# Mutating a minibinder against a VapC family toxin

A phenylalanine at the end of a target helix was the landmark of this site, offering an aromatic surface among polar neighbors. The target was a VapC family toxin of a type II toxin-antitoxin system from Acidobacteriaceae, and the binder was a 63-residue minibinder.

Target sequence: MRSPKAAAREYVLDANAVIRQFAGDEAGGSLKVQELIRQTQMGSTHLFMSVINLGEVYYTLLKTAGESTAATYIGTLRNFVYMVPADADQALEAAGLKHRYKLGYADSYAAALAIGRKATLVSADPAFEKLGTHLKWMRLPGHRP

Starting binder: QRDLTPREFEVSFSILMIHNSQFMIKKILEDGKRAGGEGAEERAAEVRRLRRLLRAAQAIVAQ

The two are predicted to dock like this:
């Protein structure tokens, strides 16, 4: 029985987290991501992804799995993950984080979204350690520095 | 995140599982072509397991 009084939790997925789920990389935390997706059914968990990170997923799947699989997977993923458009305010927030913490371009959008929503970022990328307590981070295993 | 009925959720979730099972099988078979026979039984057993999972997910979608 799930706790009826638990507040809904918000998570932001980066491209790496989603790709690990696609690839079934259990050592890289694919089961954790799968469980977060399953939790959306009960309304206890809400998942978000910046469209900048969505583009990274699509590009990677085009390269590794082909257009048909990439399109179908992305279309299905949209049933579980809220795809957040990038507006000017988000671009400026991401740019600030990129400058301050020397993040990659797409990483800065993932971090900005998570911070802005007070959500937990789900990622294996060690770059996010630099944000310290400014970012709630669920670190997936298996990422190389 | 749409409001999904339990059936719609199960179907959508199974589609994700179909994709990762298919990708894993393809990768194991491609890696096996390069391995020269070592580990072949372990790979075959894993492919059989993944094919069972794939068939179960496909059956859910077909309902």
């Amino acid at each position: 029985m799930r706790s009826p009084k638990a507040a809904a939790r918000e998570y932001v997925l980066d491209a790496n987290a989603v790709i690990r789920q696609f690839a079934g990389d259990e050592a890289g935390g694919s089961l954790k991501v799968q469980e977060l997706i399953r939790q959306t059914q009960m309304g206890s968990t809400h998942l978000f992804m910046s469209v900048i990170n969505l583009g990274e997923v699509y590009y990677t799947l085009l390269k590794t799995a082909g257009e048909s699989t990439a399109a179908t997977y992305i279309g299905t993923l949209r049933n579980f993950v809220y795809m957040v458009p990038a507006d000017a305010d988000q671009a400026l927030e991401a740019a600030g984080l990129k400058h301050r913490y020397k993040l990659g371009y797409a990483d800065s959008y993932a971090a900005a979204l998570a911070i802005g929503r007070k959500a937990t970022l789900v990622s294996a990328d060690p770059a996010f350690e630099k944000l310290g307590t400014h970012l709630k981070w669920m670190r997936l295993p298996g990422h190389r520095p | 995140q749409r409001d999904l009925t339990p059936r719609e959720f199960e179907v959508s979730f199974s589609i994700l599982m179909i994709h990762n099972s298919q990708f894993m099988i393809k990768k194991i078979l491609e890696d096996g072509k390069r391995a020269g026979g070592e580990g072949a039984e372990e790979r075959a057993a894993e492919v059989r397991r993944l094919r069972r999972l794939l068939r179960a997910a496909q059956a859910i979608v077909a309902q």

All structures and binding outcomes here were computer predictions, and none was measured.

The starting binder lay against the target mainly through its first helix. Binder Phe9, Ser12 and Leu16 surrounded the landmark, target Phe80, while binder His19, Asn20 and Phe23 gathered around target Phe22. Each mutant was built from and compared with the reference, the best design up to that point. Mutations always refer to the binder.

## Asn20 to Gln, Lys26 to Arg, Ile28 to Thr

This mutant ranked far lower than the starting design, which remained the reference. All three positions lay in the first helix. Asn20 had hydrogen-bonded to the backbone of target Gln21, Lys26 had grazed target Thr64, and Ile28 had made no lasting contact. The mutant could not be placed reliably on the target, so the cause stayed open.

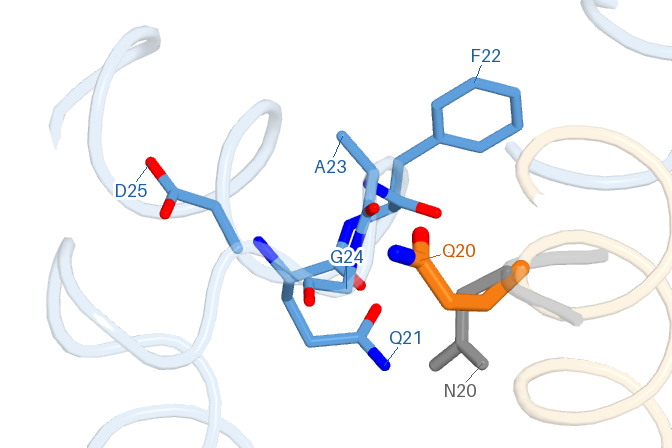
Asn20 to Gln, overlaid on the reference pose, with the old side chain gray, the new one orange and target Gln21 through Asp25 blue. Here and below, any dashes link polar atoms that lie close in one sampled model; some don't hold up in repeat predictions, and the text doesn't count them.

## Gln22 to Arg, Lys26 to Arg, Glu38 to Asp

Predicted binding was improved, and all three mutations were carried forward. Where lysine had only brushed target Thr64, Arg26 rested against it and hydrogen-bonded to its backbone, plausibly thanks to arginine's longer reach. Binder positions 22, in the first helix, and 38, in a loop, had no stable target partner before or after.

The binder also shifted. Its N-terminal loop picked up contacts with target Thr40, Gln41 and Asn79, while its first helix gave up some packing on target Phe22, Gln34 and Ile37. No single mutation could be credited.

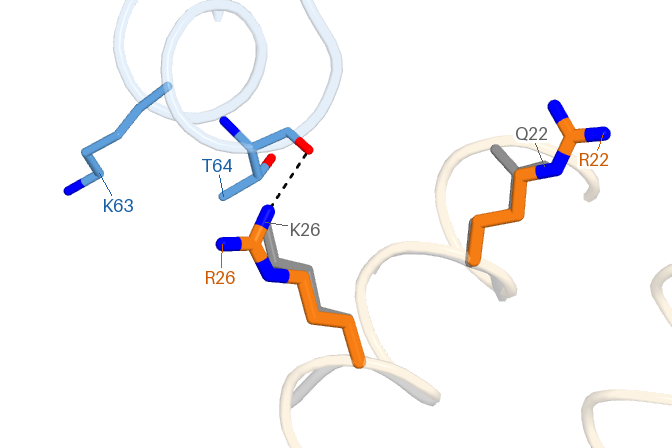
Lys26 to Arg and Gln22 to Arg with target Lys63 and Thr64, the old binder overlaid on the new pose.

## Gln1 to Leu, Ser12 to Gly, Glu46 to Asp

These mutations brought a large predicted loss and left no dependable pose. Terminal Gln1 had touched target Thr40 and Phe80, Ser12 had hydrogen-bonded to target Asn79, and Glu46, in the second helix, had bonded to the backbone of target Asp25. Glycine lacks serine's hydroxyl and tends to loosen helices, which may have contributed.

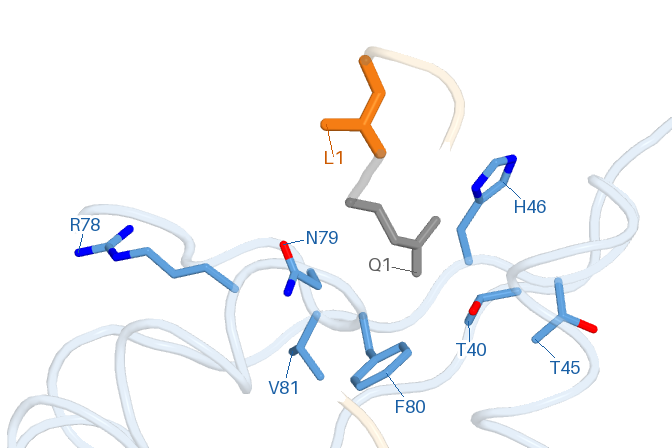
Gln1 to Leu, overlaid on the reference pose, with target Thr40, Asn79 and Phe80.

## Ser12 to Ala, Ser21 to Arg, Glu46 to Ala

The combination was computed to be highly unfavorable, and its position on the target was uncertain. Alanine suits a helix, but its side chain could replace neither the hydrogen bond from Ser12 to target Asn79 nor that from Glu46 to target Asp25. Arginine also added bulk where Ser21 had just reached target Ala23, so crowding was another possible cause.

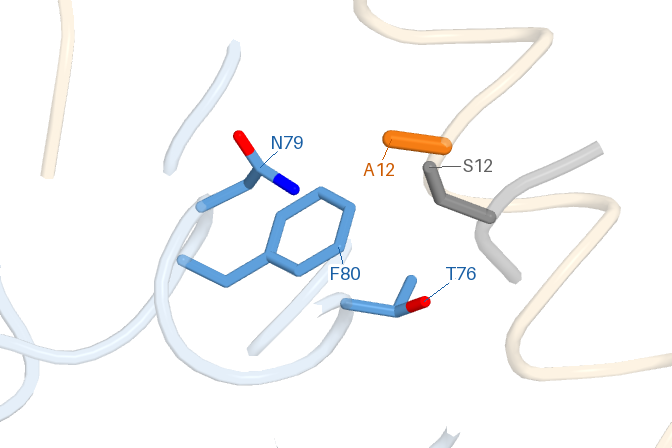
Ser12 to Ala with target Thr76, Asn79 and Phe80.

## Arg2 to Pro, Arg26 to Lys, Glu46 to Leu

This mutant ranked lower than the reference. Pro2, which has no hydrogen-bond donor, still touched target Asn79 but lost both the backbone and side-chain bonds that arginine had made there. Lys26 fell back to a glancing contact with target Thr64, and Leu46 let go of target Asp25. The bond from binder Leu4 to target Gln41 also disappeared, suggesting a cost spread over several polar contacts.

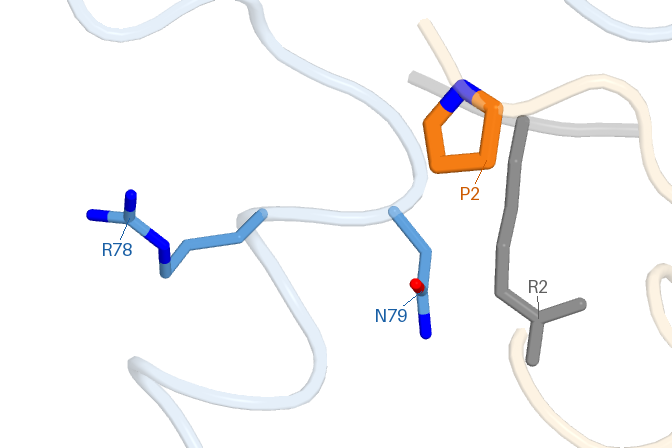
Arg2 to Pro with target Arg78 and Asn79.

## Asp3 to Glu, Asn20 to His, Glu46 to Arg

Predicted binding was sharply reduced. Asn20 had hydrogen-bonded to target Tyr73 and the backbone of target Val18 and Ile19. His20 bonded to the backbone of target Ile19 and Ala23 and left Tyr73, perhaps because a rigid ring fitted differently from a small amide. Arg46 merely skimmed target Asp25, Glu3 lost a faint contact with target Gln41, and several other contacts of the binder's N-terminal loop fell away.

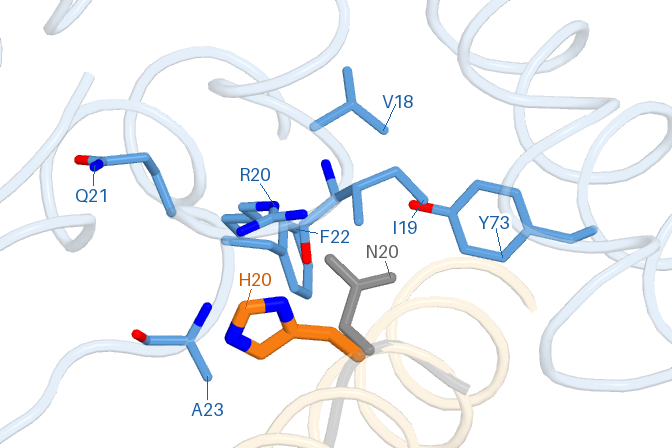
Asn20 to His with target Val18 through Ala23 and Tyr73.

## Leu4 to Phe, Arg26 to Tyr, Leu50 to Phe

The three aromatic replacements were predicted to diminish binding greatly. In the loop, Phe4 stayed on target Asn79 and Phe80 but lost the backbone bond to target Gln41. Tyr26 abandoned target Thor64, and Phe50, in the second helix, traded packing on target Ala23 for marginal contacts. Binder Phe13 and Leu16 both left target Phe22, and a new salt bridge from binder Glu10 to target Arg38 evidently did not compensate.

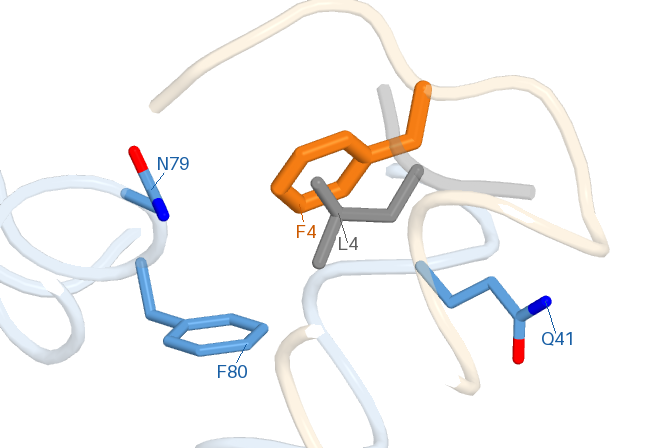
Leu4 to Phe with target Gln41, Asn79 and Phe80.

## Leu16 to Met, Phe23 to Leu, Arg26 to Glu

A steep predicted loss followed. Leu16 had nestled among target Phe22, Tyr73, Thr76, Leu77 and Phe80, whereas methionine kept only the phenylalanines. Branched leucine may have filled this largely hydrophobic patch better than a flexible, linear chain. Leu23 also lost the ring's contacts with target Ile19, Thr60 and Thr64, and Glu26 could not donate arginine's hydrogen bond to the target backbone.

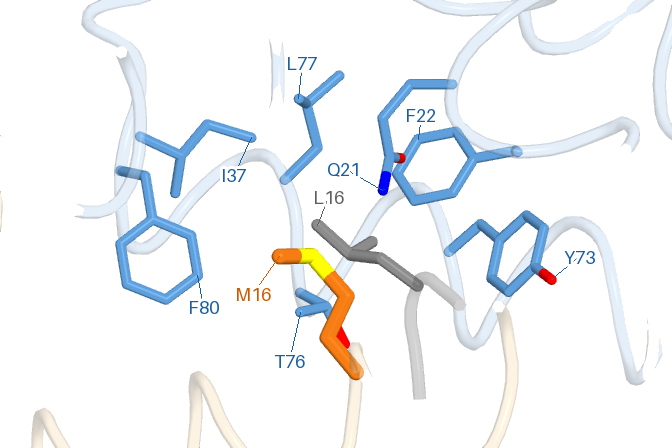
Leu16 to Met with target Phe22, Tyr73, Thr76, Leu77 and Phe80.

## Asp3 to Phe, Phe13 to His, Met24 to Ala

This mutant ranked far below the reference. Phe13, in the first helix, had spanned target Phe22, Gln34, Ile37 and Arg38. The smaller, more polar histidine held only Arg38, adding a hydrogen bond there that may have been a poor exchange for broad packing. Ala24 lost methionine's contact with target Arg20, and Phe3 found no steady partner.

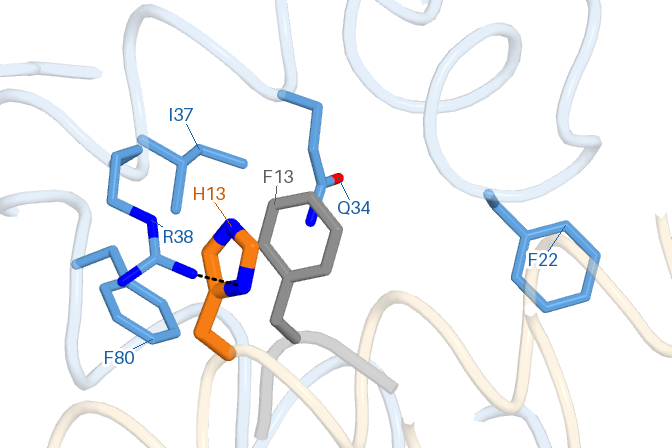
Phe13 to His with target Phe22, Gln34, Ile37, Arg38 and Phe80.

## His19 to Leu, Asn20 to Gln, Leu53 to Gln

Together these were predicted to boost binding, and the mutant became the reference. His19 had lain against target Thr69 and Tyr73; Leu19 lay against target Thr72 and Tyr73, whose methyl group and ring plausibly suited a nonpolar neighbor. Gln20 hydrogen-bonded to the backbone of target Gln21 and touched target Phe22 and Gly24. Gln53, in the second helix, lost a faint contact with target Ala23.

The pose shifted, restoring starting contacts from binder Leu16, Met17 and Phe23 to target Ile37, Gln34 and Phe22, respectively, and releasing several N-terminal contacts. Gln20 and Arg26 had both appeared in the first mutant, so its predicted loss probably reflected Ile28 to Thr or the different surrounding sequence.

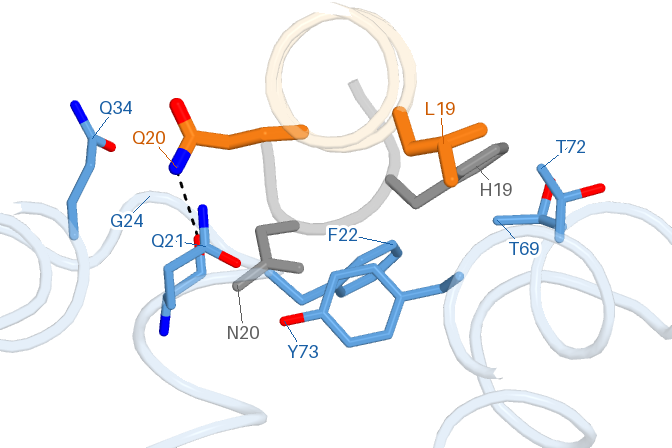
Asn20 to Gln and His19 to Leu with target Gln21, Phe22, Gly24, Thr72 and Tyr73.

## Phe9 to Leu, Ser12 to Arg, Phe13 to Asp

Predicted binding fell far below that of the new reference, and no trustworthy pose emerged. All three original residues had touched target Phe80, with Phe9 also covering target Arg38 and Gln41. Removing both rings and placing charged groups beside a hydrophobic surface probably disrupted this cluster.

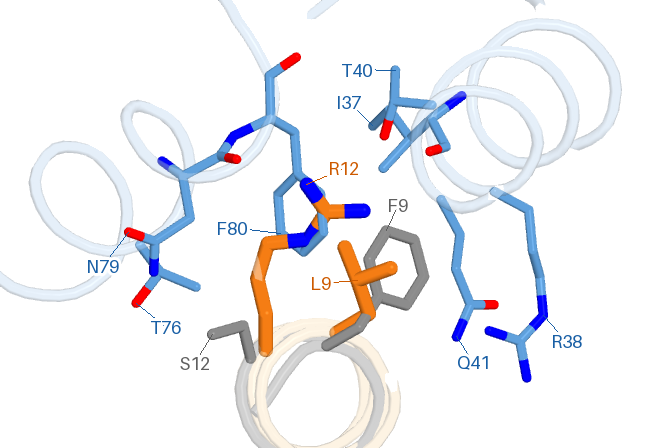
Ser12 to Arg and Phe9 to Leu, overlaid on the reference pose, with target Arg38, Gln41, Asn79 and Phe80.

## Arg2 to Glu, Leu19 to Asn, Arg49 to Lys

This set was computed to be strongly unfavorable, with no reliable placement of the binder. Neither Arg2 in the loop nor Arg49 in the second helix had held a steady contact in the reference. Suspicion therefore fell on polar asparagine replacing Leu19 against target Thr72 and Tyr73, although the charge reversal at position 2 could also have mattered.

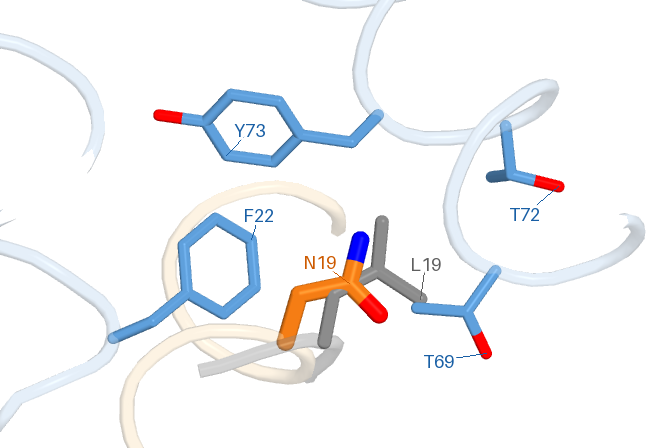
Leu19 to Asn with target Phe22, Thr69, Thr72 and Tyr73.

## Phe13 to Ala, Leu16 to Phe, Gln20 to Asp

The result was a large predicted loss, accompanied by a shifted pose. Ala13 kept only a trace of contact with target Phe80, and Phe16 exchanged that residue for target Leu77. Asp20, whose carboxylate cannot donate a hydrogen bond, left the backbone of target Gln21 and bonded to target Ser30. In this combination, a ring at position 16 apparently could not replace the one removed at 13.

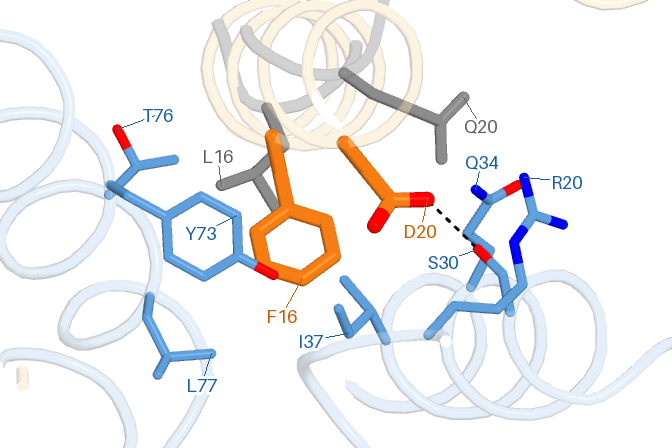
Leu16 to Phe and Gln20 to Asp with target Ser30, Ile37, Tyr73, Thr76 and Leu77.

## Ile15 to Phe, Leu16 to Ile, Leu19 to Asn

The mutant ranked much lower. Packing thinned along the middle of the first helix: Phe15 scarcely reached target Thr76, where isoleucine had sat, Ile16 lost target Ile37, and Asn19 only brushed target Thr72 and Tyr73. Positions 15 and 16 stayed hydrophobic yet lost contact, suggesting that shape mattered as well as polarity.

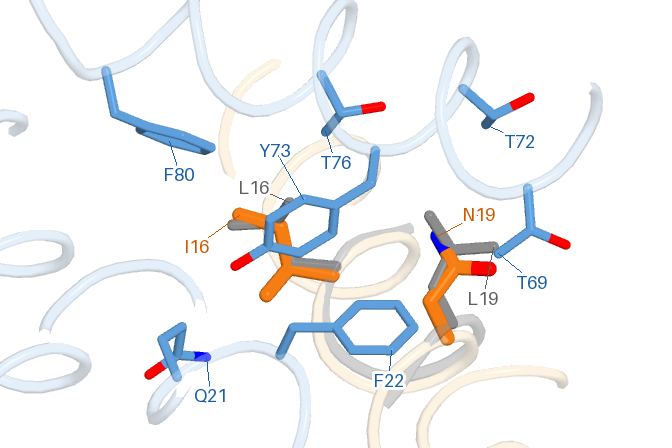
Leu16 to Ile and Leu19 to Asn with target Thr72, Tyr73, Thr76 and Phe80.

## Phe9 to Ile, Phe13 to Met, Phe23 to Leu

Replacing these rings was predicted to diminish binding severely, and no convincing pose was found. Phe9 and Phe13 had shared target Arg38 and Phe80, while Phe23 had covered target Phe22 and Ala23. Aliphatic side chains may have lacked the broad, flat faces these surfaces favored, though no ring was tested alone.

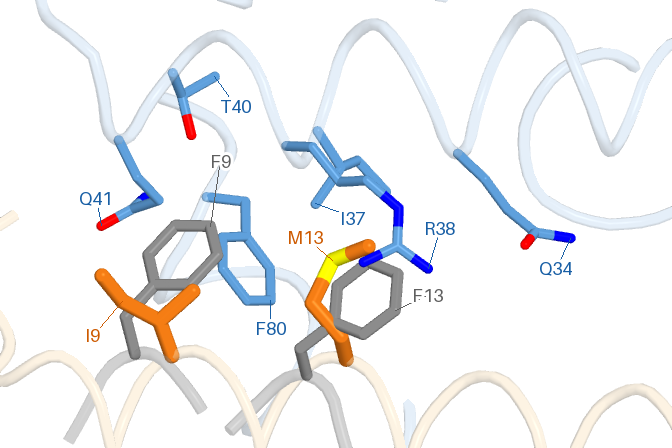
Phe13 to Met and Phe9 to Ile with target Gln34, Ile37, Arg38, Gln41 and Phe80.

## Gln1 to Glu, Gln20 to His, Met24 to Phe

Predicted binding was greatly reduced. Glu1 moved from target Arg78 to Tyr82. His20 bonded to the backbone of target Gln21 and Phe22 but no longer touched target Gly24, while Phe24 kept methionine's contact with that glycine and added target Asp25. Binder Phe23 also gained target Ala65. These contacts did not explain so large a loss.

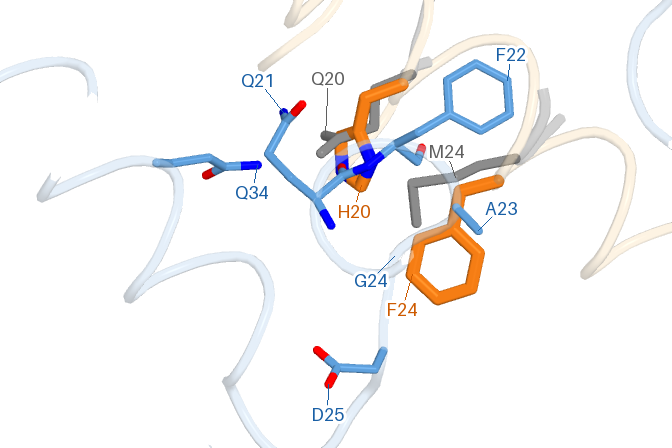
Gln20 to His and Met24 to Phe with target Gln21 through Asp25.

## Gln1 to Arg, Leu16 to Thr, Leu19 to Trp

These mutations were computed to be very unfavorable. Small, polar Thr16 retained target Thr76 but lost target Ile37, Tyr73 and Phe80. Bulky Trp19 also left target Tyr73, settling on target Thr69 and Thr72. Arg1 gained several contacts, including a bond to the backbone of target Thr40, but these apparently could not offset the thinner central packing.

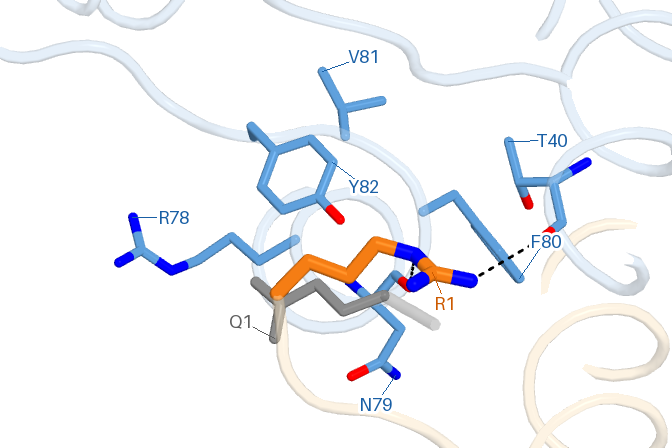
Gln1 to Arg with target Thr40, Arg78, Asn79, Phe80 and Tyr82.

## Phe9 to His, Phe13 to Pro, Leu19 to Tyr

This mutant ranked far lower and could not be positioned with any certainty. Proline removed the Phe13 ring from target Ile37 and Phe80 and probably distorted the first helix. His9 brought polarity to the same Phe80 patch, and tyrosine may have been too large for leucine's place against target Thr72 and Tyr73.

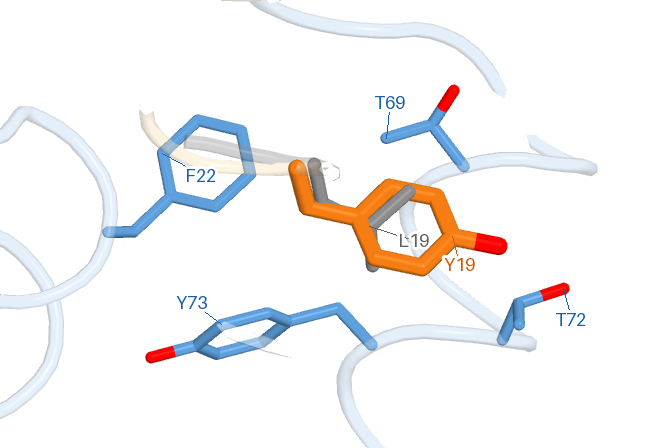
Leu19 to Tyr with target Phe22, Thr69, Thr72 and Tyr73.

## The resulting design

The best design carried Gln22 to Arg, Lys26 to Arg and Glu38 to Asp, followed by His19 to Leu, Asn20 to Gln and Leu53 to Gln. It ranked far higher than the start, and its interface was predicted with confidence. Of the changed residues, only Leu19 and Gln20 made steady target contacts in that pose.

Final binder: QRDLTPREFEVSFSILMILQSRFMIRKILEDGKRAGGDGAEERAAEVRRLRRQLRAAQAIVAQ

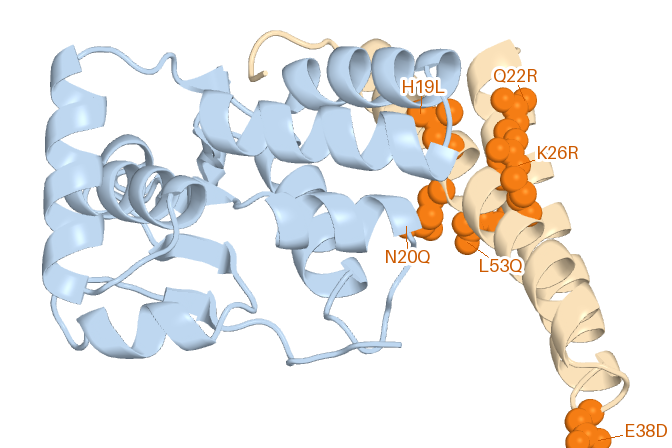
The whole final complex, with the target pale blue, the binder pale orange and side chains differing from the start as orange spheres.

## What the target wanted from a binder

The predictions favored a mostly hydrophobic helix face running from target Phe80 to target Phe22. Aromatic binder residues held its ends: Phe9 and Phe13 against target Arg38 and Phe80, and Phe23 against target Phe22 and Ala23. Medium-sized aliphatic residues filled the middle, with binder Leu16 among target Ile37, Tyr73, Thr76 and Phe80, Ile15 on target Thr76, and Leu19 on target Thr72 and Tyr73. Neutral polar side chains supplied the hydrogen bonds, from binder Ser12 to target Asn79 and from binder Gln20 to the backbone of target Gln21.

The predictions disfavored mutants that replaced those phenylalanines, Ser12 or Leu16, put asparagine, tryptophan or tyrosine at position 19, or put histidine or aspartate at position 20. Extra contacts at the edge did not rescue mutants that lost central packing. Because every mutant combined three mutations, these preferences for individual positions remained inferences.